The target is a type II toxin-antitoxin system VapC family toxin from a Planctomycetaceae bacterium.

Target sequence: MSGSPPVGDPGAHVTPSAPSAPSALPQILVPDACMGVKWFVPETDAADARRLLAPRFSLHVPTSFFTESASVLQRKVAVDGTLSEADGLAAFQLLRTVPVTVHPTTPLLEAASRIGVRYRRPVYDSLYLVLASSLGGRVVTADKRLYHGAHGGPLDFLVLWVTDPL

Starting nanobody binder, numbered sequentially along the chain: QVQLQESGGGLVQAGGSLRLSCAAAGRTDGIFFMGWFRQAPGKEREFVGTMLLEGGRTYYADSVKGRFIISRDNAKNTVYLQMNSLKPEDTAVYYCAAVPDTITSRRYRFYWGQGTQVTVSS

The predicted pose of the binder on its target:
Amino acid sequence: MSGSPPVGDPGAHVTPSAPSAPSALPQILVPDACMGVKWFVPETDAADARRLLAPRFSLHVPTSFFTESASVLQRKVAVDGTLSEADGLAAFQLLRTVPVTVHPTTPLLEAASRIGVRYRRPVYDSLYLVLASSLGGRVVTADKRLYHGAHGGPLDFLVLWVTDPL
Amino acid sequence: QVQLQESGGGLVQAGGSLRLSCAAAGRTDGIFFMGWFRQAPGKEREFVGTMLLEGGRTYYADSVKGRFIISRDNAKNTVYLQMNSLKPEDTAVYYCAAVPDTITSRRYRFYWGQGTQVTVSS
């Protein structure tokens, strides 16, 4: 709990512009909505999901990620009863603050539809896969349907499970 | 159970600074993050900023970036909100929030303080 944070968030100090050491190319990850919710709701595998918040990752999502995340939180509040309305709203507000690169969904839809037909995958799942493929990155998911739909088949190289080594 | 106690609120002139504190007591091991929300009269409670306690990464609402700074004192289980360049629009009741690690529970909850008033005069 106490770990001293590195000066990755330079509050009162101006950081020199020169990088201290070159790093490998930023690792591009495409979290799905269940991962985003786990960042701020302390459920199963939440600690593993929070690894994606490390600065060495470049996080990318389709616009629909936010609609799906709101839906996941609404279900926890209104259907499952595992989260209060106030806490669900707070979690969504927190999720919107994470620095992610948002990609419009519309340009991805034709490719997502083709992938969905060819591999018999839902379009929502296929949007994440298409985005990851286009960026040279990987989807990270805790959704068994999305993971097992790709893992072990032609799309295996595009997915990571929430607990996989990053 | 986690108990949160805010302090440091008050009246301050525009352009001034104020530091809020949030001390956590009780079962504080395993807290994921501590952060700040605020509620102005007639408005919904809104996010201000948070610190992920493991690693110390901070996130801020756009309206406060560059002006507010979250820090912590590990020895005291205390998180601070340093508010600089205050504006009348920052006037609100400020609430501390924490989310503990309760993975074995089917019910998840944030813990909230009682709030501290910050008033920024012209």

All structures and binding effects here are computed estimates that would need confirming by experiment.

How would you describe the impact of aspartate in place of the binder's Tyr59, in CDR2, with threonine in place of Asp101, in CDR3?

Prediction: Negligible, most likely. The binder shifts, and position 59 moves from target Pro99 to Thr97, while position 101 grazes target Arg50 instead of Pro42. New packing elsewhere may offset lost hydrogen bonds to target Gln93 and Leu53. The starting design remains the parent sequence, on which the next trial builds.

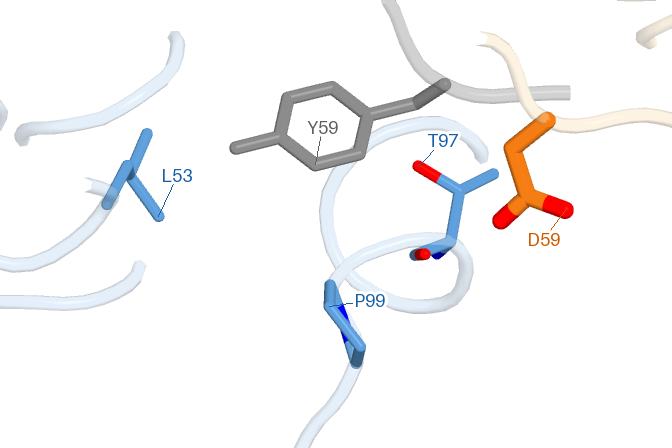
Aspartate (orange) in place of binder Tyr59 (gray), with target Leu53, Thr97 and Pro99 in blue. The close-ups each come from a single predicted structure, whose polar contacts are dashed; the text follows the consensus of the predictions, so the two can differ.

Would a binder with tyrosine in place of Phe110, in CDR3, bind more weakly than the parent sequence, or more strongly?

Prediction: More strongly, most likely. The residue keeps its backbone hydrogen bond to target Asp87 and still lies against Asp87, Ala90, Ala91 and Leu94. Its added hydroxyl reaches the backbone of target Phe40, plausibly supplying a hydrogen bond at no cost in packing. Tyr110 joins the parent sequence.

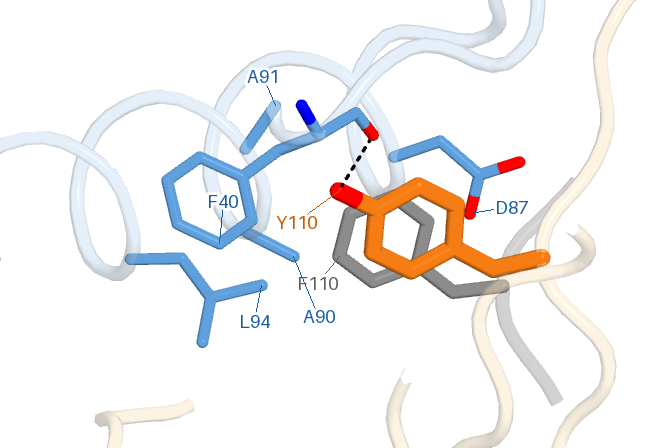
Tyrosine in place of binder Phe110, with target Phe40, Asp87, Ala90, Ala91 and Leu94.

What would you expect from leucine in place of the binder's Phe33, in CDR1, with tyrosine in place of Arg57, in CDR2?

Prediction: Expect weaker binding, probably. Position 33 still meets target Phe40, and position 57 target Pro55, but arginine's hydrogen bond to the target's Leu53 backbone disappears. Binder Phe47 also loses its hold on target Gln93. These losses may explain the decline, though neither substitution can be blamed alone. The pair is dropped.

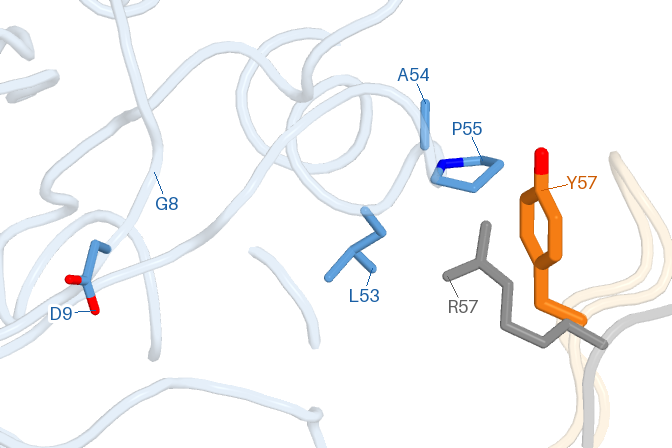
Tyrosine in place of binder Arg57, with target Leu53, Ala54 and Pro55.

What verdict would you give tyrosine in place of the binder's Phe33?

Prediction: Unfavourable; modelled binding goes down. The ring leaves target Phe40 and rests on Leu94 instead. Perhaps a polar hydroxyl is hard to accommodate between these hydrophobic side chains. The parent sequence stands.

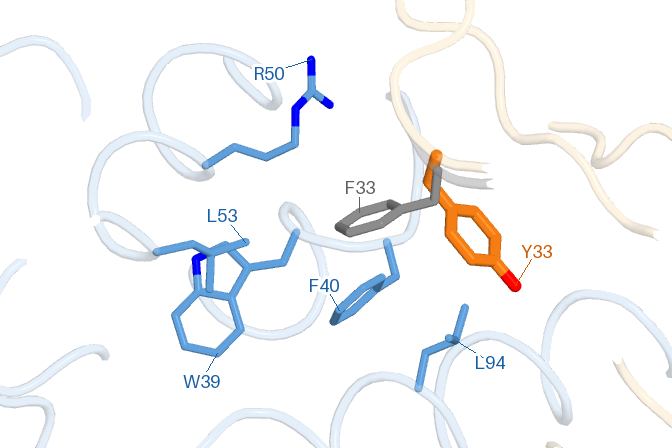
Tyrosine in place of binder Phe33, with target Trp39, Phe40 and Leu94.

Is asparagine in place of the binder's Phe33, with phenylalanine in place of Val99 in CDR3, likely to hurt the interaction?

Prediction: Yes, it likely hurts badly. In the parent sequence, Phe33 rests against target Phe40, while Val99 just brushes target Phe40 and Arg50. The variant cannot be placed reliably on the target, so its contacts offer no explanation. Lost hydrophobic surface at 33 or excess bulk at 99 could be responsible, and neither substitution is kept.

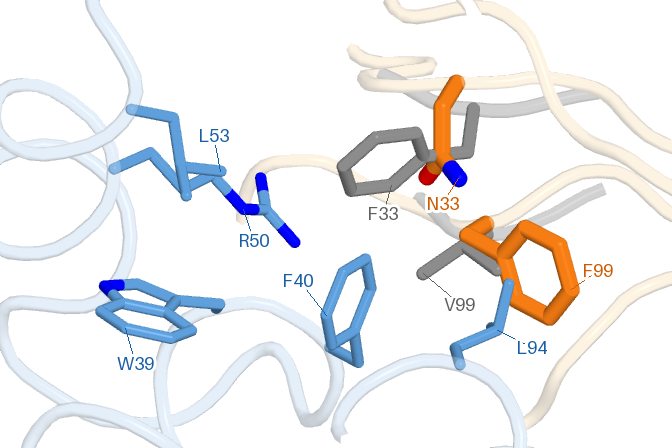
Asparagine in place of binder Phe33 and phenylalanine in place of Val99, with target Phe40, Arg50 and Leu94.

How would you describe the impact of asparagine in place of the binder's Thr50, in CDR2?

Prediction: Negative, most likely. Both side chains touch target Leu94, but the backbone hydrogen bond from binder Phe47 to target Gln93 is lost. Threonine's methyl group may suit a leucine neighbour better than a polar amide does. Thr50 stays.

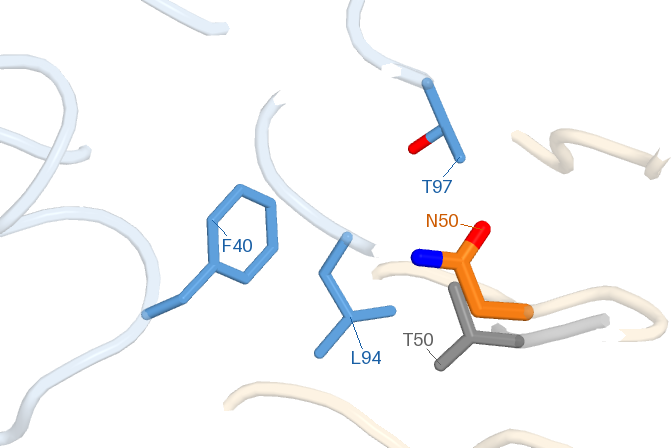
Asparagine in place of binder Thr50, with target Phe40, Leu94 and Thr97.

Would tyrosine in place of Phe32 and leucine in place of Phe33, both in the binder's CDR1, make binding weaker or stronger?

Prediction: Stronger, most likely. Position 32 still lies against target Arg50 and position 33 against target Phe40, so the contacts do not explain the gain. Leu33 has now appeared in both a losing and a winning pair, and its own contribution is unresolved. Both substitutions enter the parent sequence.

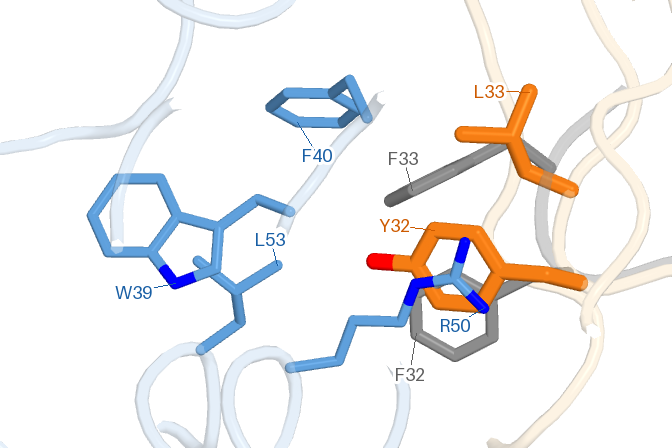
Tyrosine in place of binder Phe32 and leucine in place of Phe33, with target Trp39, Phe40 and Arg50.

What would you expect from asparagine in place of the binder's Tyr110?

Prediction: Expect much weaker binding. Asparagine retains the contact and backbone hydrogen bond with target Asp87, but loses the bond to Phe40 and the packing against Ala90, Ala91 and Leu94. It is probably too short and polar to cover this hydrophobic helix face. Tyr110 stays.

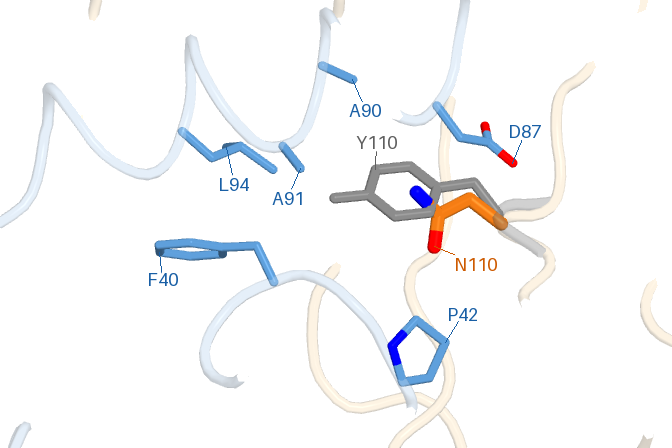
Asparagine in place of binder Tyr110, with target Phe40, Asp87, Ala90, Ala91 and Leu94.

What verdict would you give phenylalanine in place of Ile103 with histidine in place of Tyr108, both in the binder's CDR3?

Prediction: Neutral; modelled binding is about flat. Tyr108 spans target Val41, Pro42, Glu43 and Thr82, whereas histidine touches only Thr82 and loses the backbone hydrogen bond there. Position 103 trades target Glu43 for Val41 and gains a backbone hydrogen bond with Pro42, while binder Asp101 forms a salt bridge with target Arg50. Gains and losses seem to cancel, and the parent sequence stands.

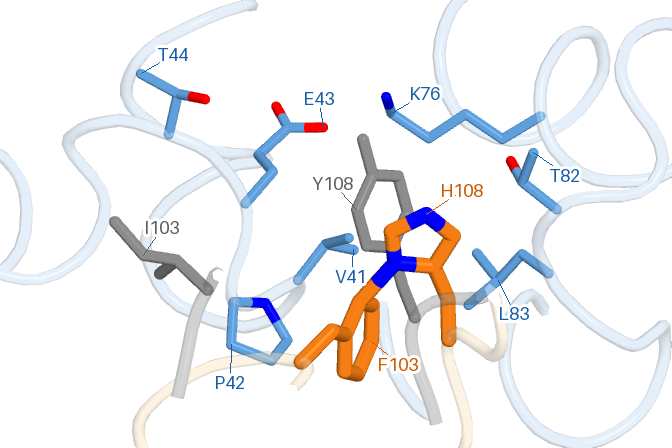
Histidine in place of binder Tyr108 and phenylalanine in place of Ile103, with target Val41, Pro42, Glu43 and Thr82.

Could you say whether isoleucine in place of the binder's Val99, with valine in place of Ile103, is likely to hurt the interaction?

Prediction: No, it should actually help. One carbon larger, Ile99 settles against target Phe40 and Pro42, which valine only grazes, while Val103 draws back from target Pro42 and Glu43. Binder Tyr32 and Tyr110 gain hydrogen bonds to the target backbone at Trp39 and Ala91, respectively. Better filling at 99 is plausible, though the trial does not isolate it. Both substitutions are carried forward.

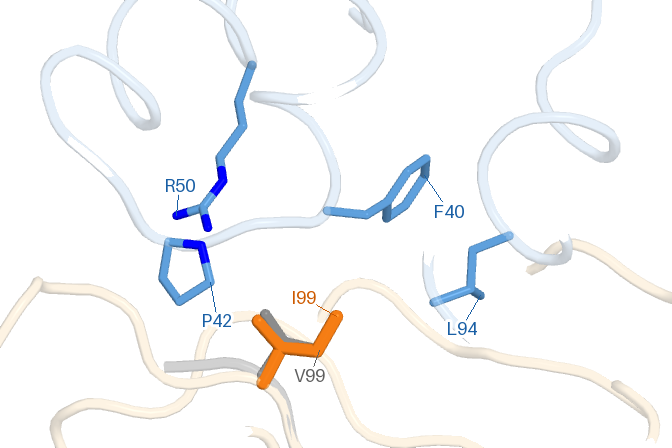
Isoleucine in place of binder Val99, with target Phe40, Pro42 and Arg50.

How would you describe the impact of phenylalanine in place of Tyr110 in this new parent sequence?

Prediction: Negligible, most likely. The ring still covers target Asp87, Ala90 and Ala91, but loses Leu94 and the hydrogen bonds to Phe40 and Ala91. The contacts do not explain why this costs so little when tyrosine helped earlier; the hydroxyl's value may depend on the surrounding binder residues. Tyr110 is retained.

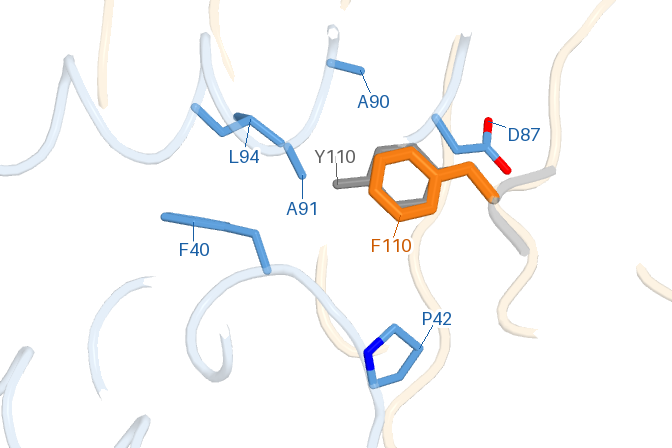
Phenylalanine in place of binder Tyr110, with target Phe40, Asp87, Ala90, Ala91 and Leu94.

What would you expect from tyrosine in place of the binder's Val103, with methionine in place of Tyr110?

Prediction: Expect weaker binding, probably. Tyr103 makes fuller contact with target Pro42, but Met110 holds only target Asp87 and Ala90, giving up Phe40, Ala91 and Leu94. A flexible chain may cover this surface less well than a ring, although either substitution could contribute. Neither is kept.

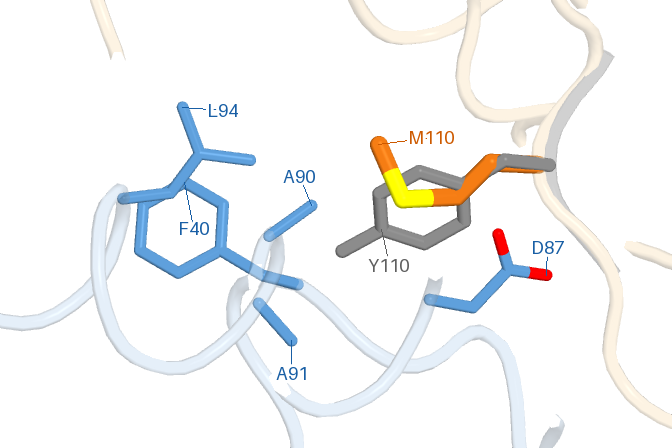
Methionine in place of binder Tyr110, with target Phe40, Asp87, Ala90, Ala91 and Leu94.

What would you expect if the binder's CDR3 carried glutamate in place of Ile99 and leucine in place of Arg106?

Prediction: Expect far weaker binding. No dependable arrangement of the complex emerges. In the parent sequence, Arg106 only skims target Thr82, whereas Ile99 sits against target Phe40 and Pro42. Burying a charge beside those nonpolar residues is a reasonable suspect, but is not tested alone. The pair is discarded.

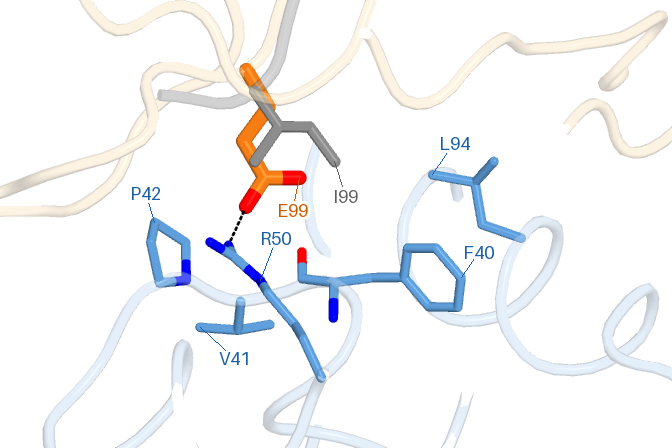
Glutamate in place of binder Ile99, with target Phe40, Val41 and Pro42.

What verdict would you give phenylalanine in place of Ile99 with lysine in place of Arg107, both in the binder's CDR3?

Prediction: Very unfavourable; modelled binding falls sharply. The variant has no trustworthy placement from which to read contacts. Lysine preserves the charge of a residue that only brushes target Gly81 and Thr82, so suspicion falls on a rigid ring crowding target Phe40 and Pro42, where isoleucine fits. That inference agrees with the earlier pair containing Phe99. The parent sequence stands.

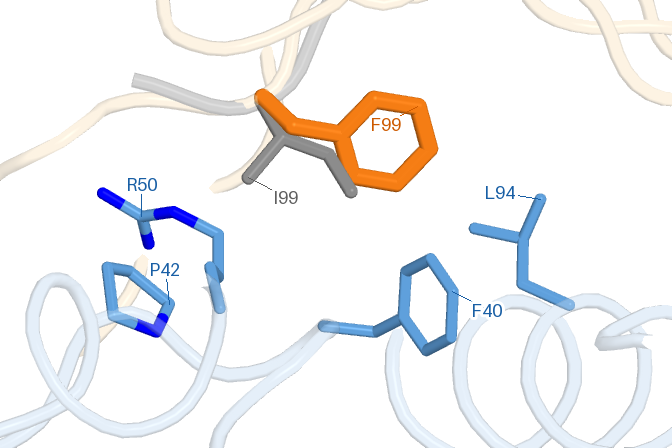
Phenylalanine in place of binder Ile99, with target Phe40, Pro42 and Arg50.

Is methionine in place of the binder's Tyr32 likely to hurt the interaction?

Prediction: Yes, it likely does. Methionine still lies against target Arg50 but has no hydroxyl to bond with the Trp39 backbone. Binder Ile99 also loses its packing against target Phe40, and binder Tyr110 its bond to target Ala91, suggesting that Tyr32 helps seat CDR3. Tyr32 stays.

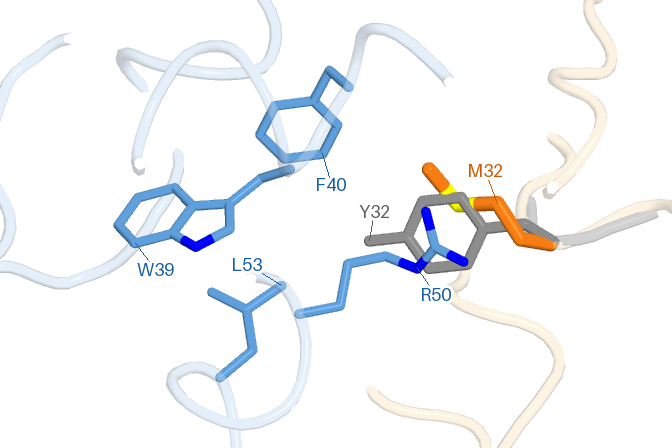
Methionine in place of binder Tyr32, with target Trp39, Phe40 and Arg50.

How would you describe the impact of tryptophan in place of the binder's Tyr110?

Prediction: Negative, most likely. Tryptophan keeps the same packing partners and the hydrogen bonds to target Phe40 and Asp87, but loses the bond to Ala91. Binder Phe37, in the framework, also parts from target Leu94. The larger ring may disturb the neighbouring fit, and it is not adopted.

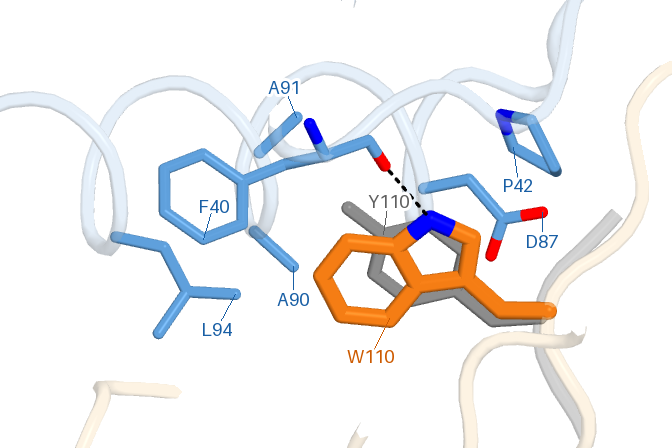
Tryptophan in place of binder Tyr110, with target Phe40, Asp87, Ala90, Ala91 and Leu94.

Would a binder with phenylalanine in place of Val103 bind more weakly than the parent sequence, or more strongly?

Prediction: Probably neither; the two are roughly equal. The ring presses against target Pro42 and Glu43, which valine hardly reaches. However, binder Pro100 loses target Pro42, and binder Tyr110 loses its bond to target Ala91, perhaps cancelling the gain. Val103 stays.

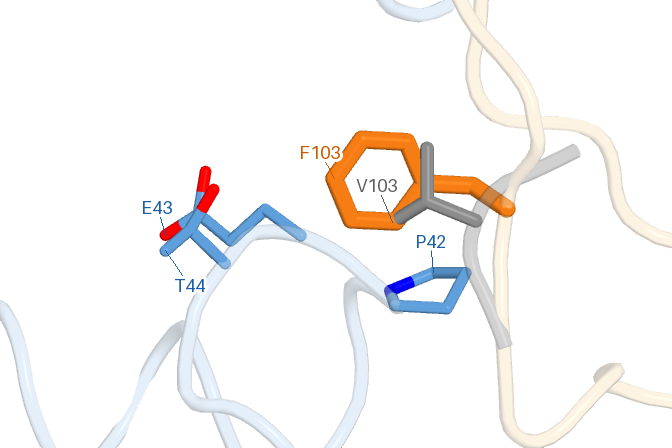
Phenylalanine in place of binder Val103, with target Pro42, Glu43 and Thr44.

The best design overall carries tyrosine in place of Phe32, leucine in place of Phe33, isoleucine in place of Val99, valine in place of Ile103 and tyrosine in place of Phe110. It is predicted to bind far better than the starting design, with a confidently modelled interface.

Final sequence: QVQLQESGGGLVQAGGSLRLSCAAAGRTDGIYLMGWFRQAPGKEREFVGTMLLEGGRTYYADSVKGRFIISRDNAKNTVYLQMNSLKPEDTAVYYCAAIPDTVTSRRYRYYWGQGTQVTVSS

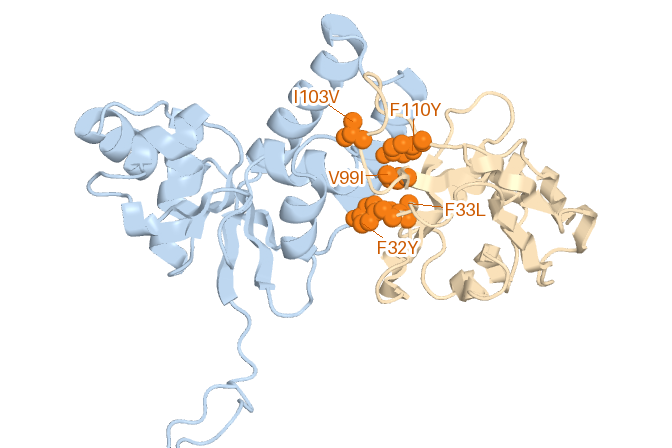
The whole final complex, with the target pale blue, the binder pale orange and the side chains that differ from the start as orange spheres.

What, then, does this target want from a binder? The predictions favour an aromatic ring at binder position 110, lying along the target helix from Asp87 to Leu94. Tyrosine also reaches the target backbone, though phenylalanine does about as well in the final setting. Around target Trp39, Phe40, Pro42 and Arg50, they favour a hydrogen-bonding tyrosine at 32, a nonpolar residue such as leucine at 33 and a medium-sized branched one such as isoleucine at 99.

Binder Phe37, Phe47, Thr50 and Trp112 help cover the same helix, while Tyr108 bridges the target loops at Pro42 and Thr82. Position 103 appears to tolerate several hydrophobic side chains. The predictions argue against asparagine or tryptophan at 110, methionine at 32, tyrosine at 33 and asparagine at 50. On the weaker evidence of paired substitutions, they also discourage methionine at 110, tyrosine at 57, asparagine at 33, and a negative charge or bulky ring at 99.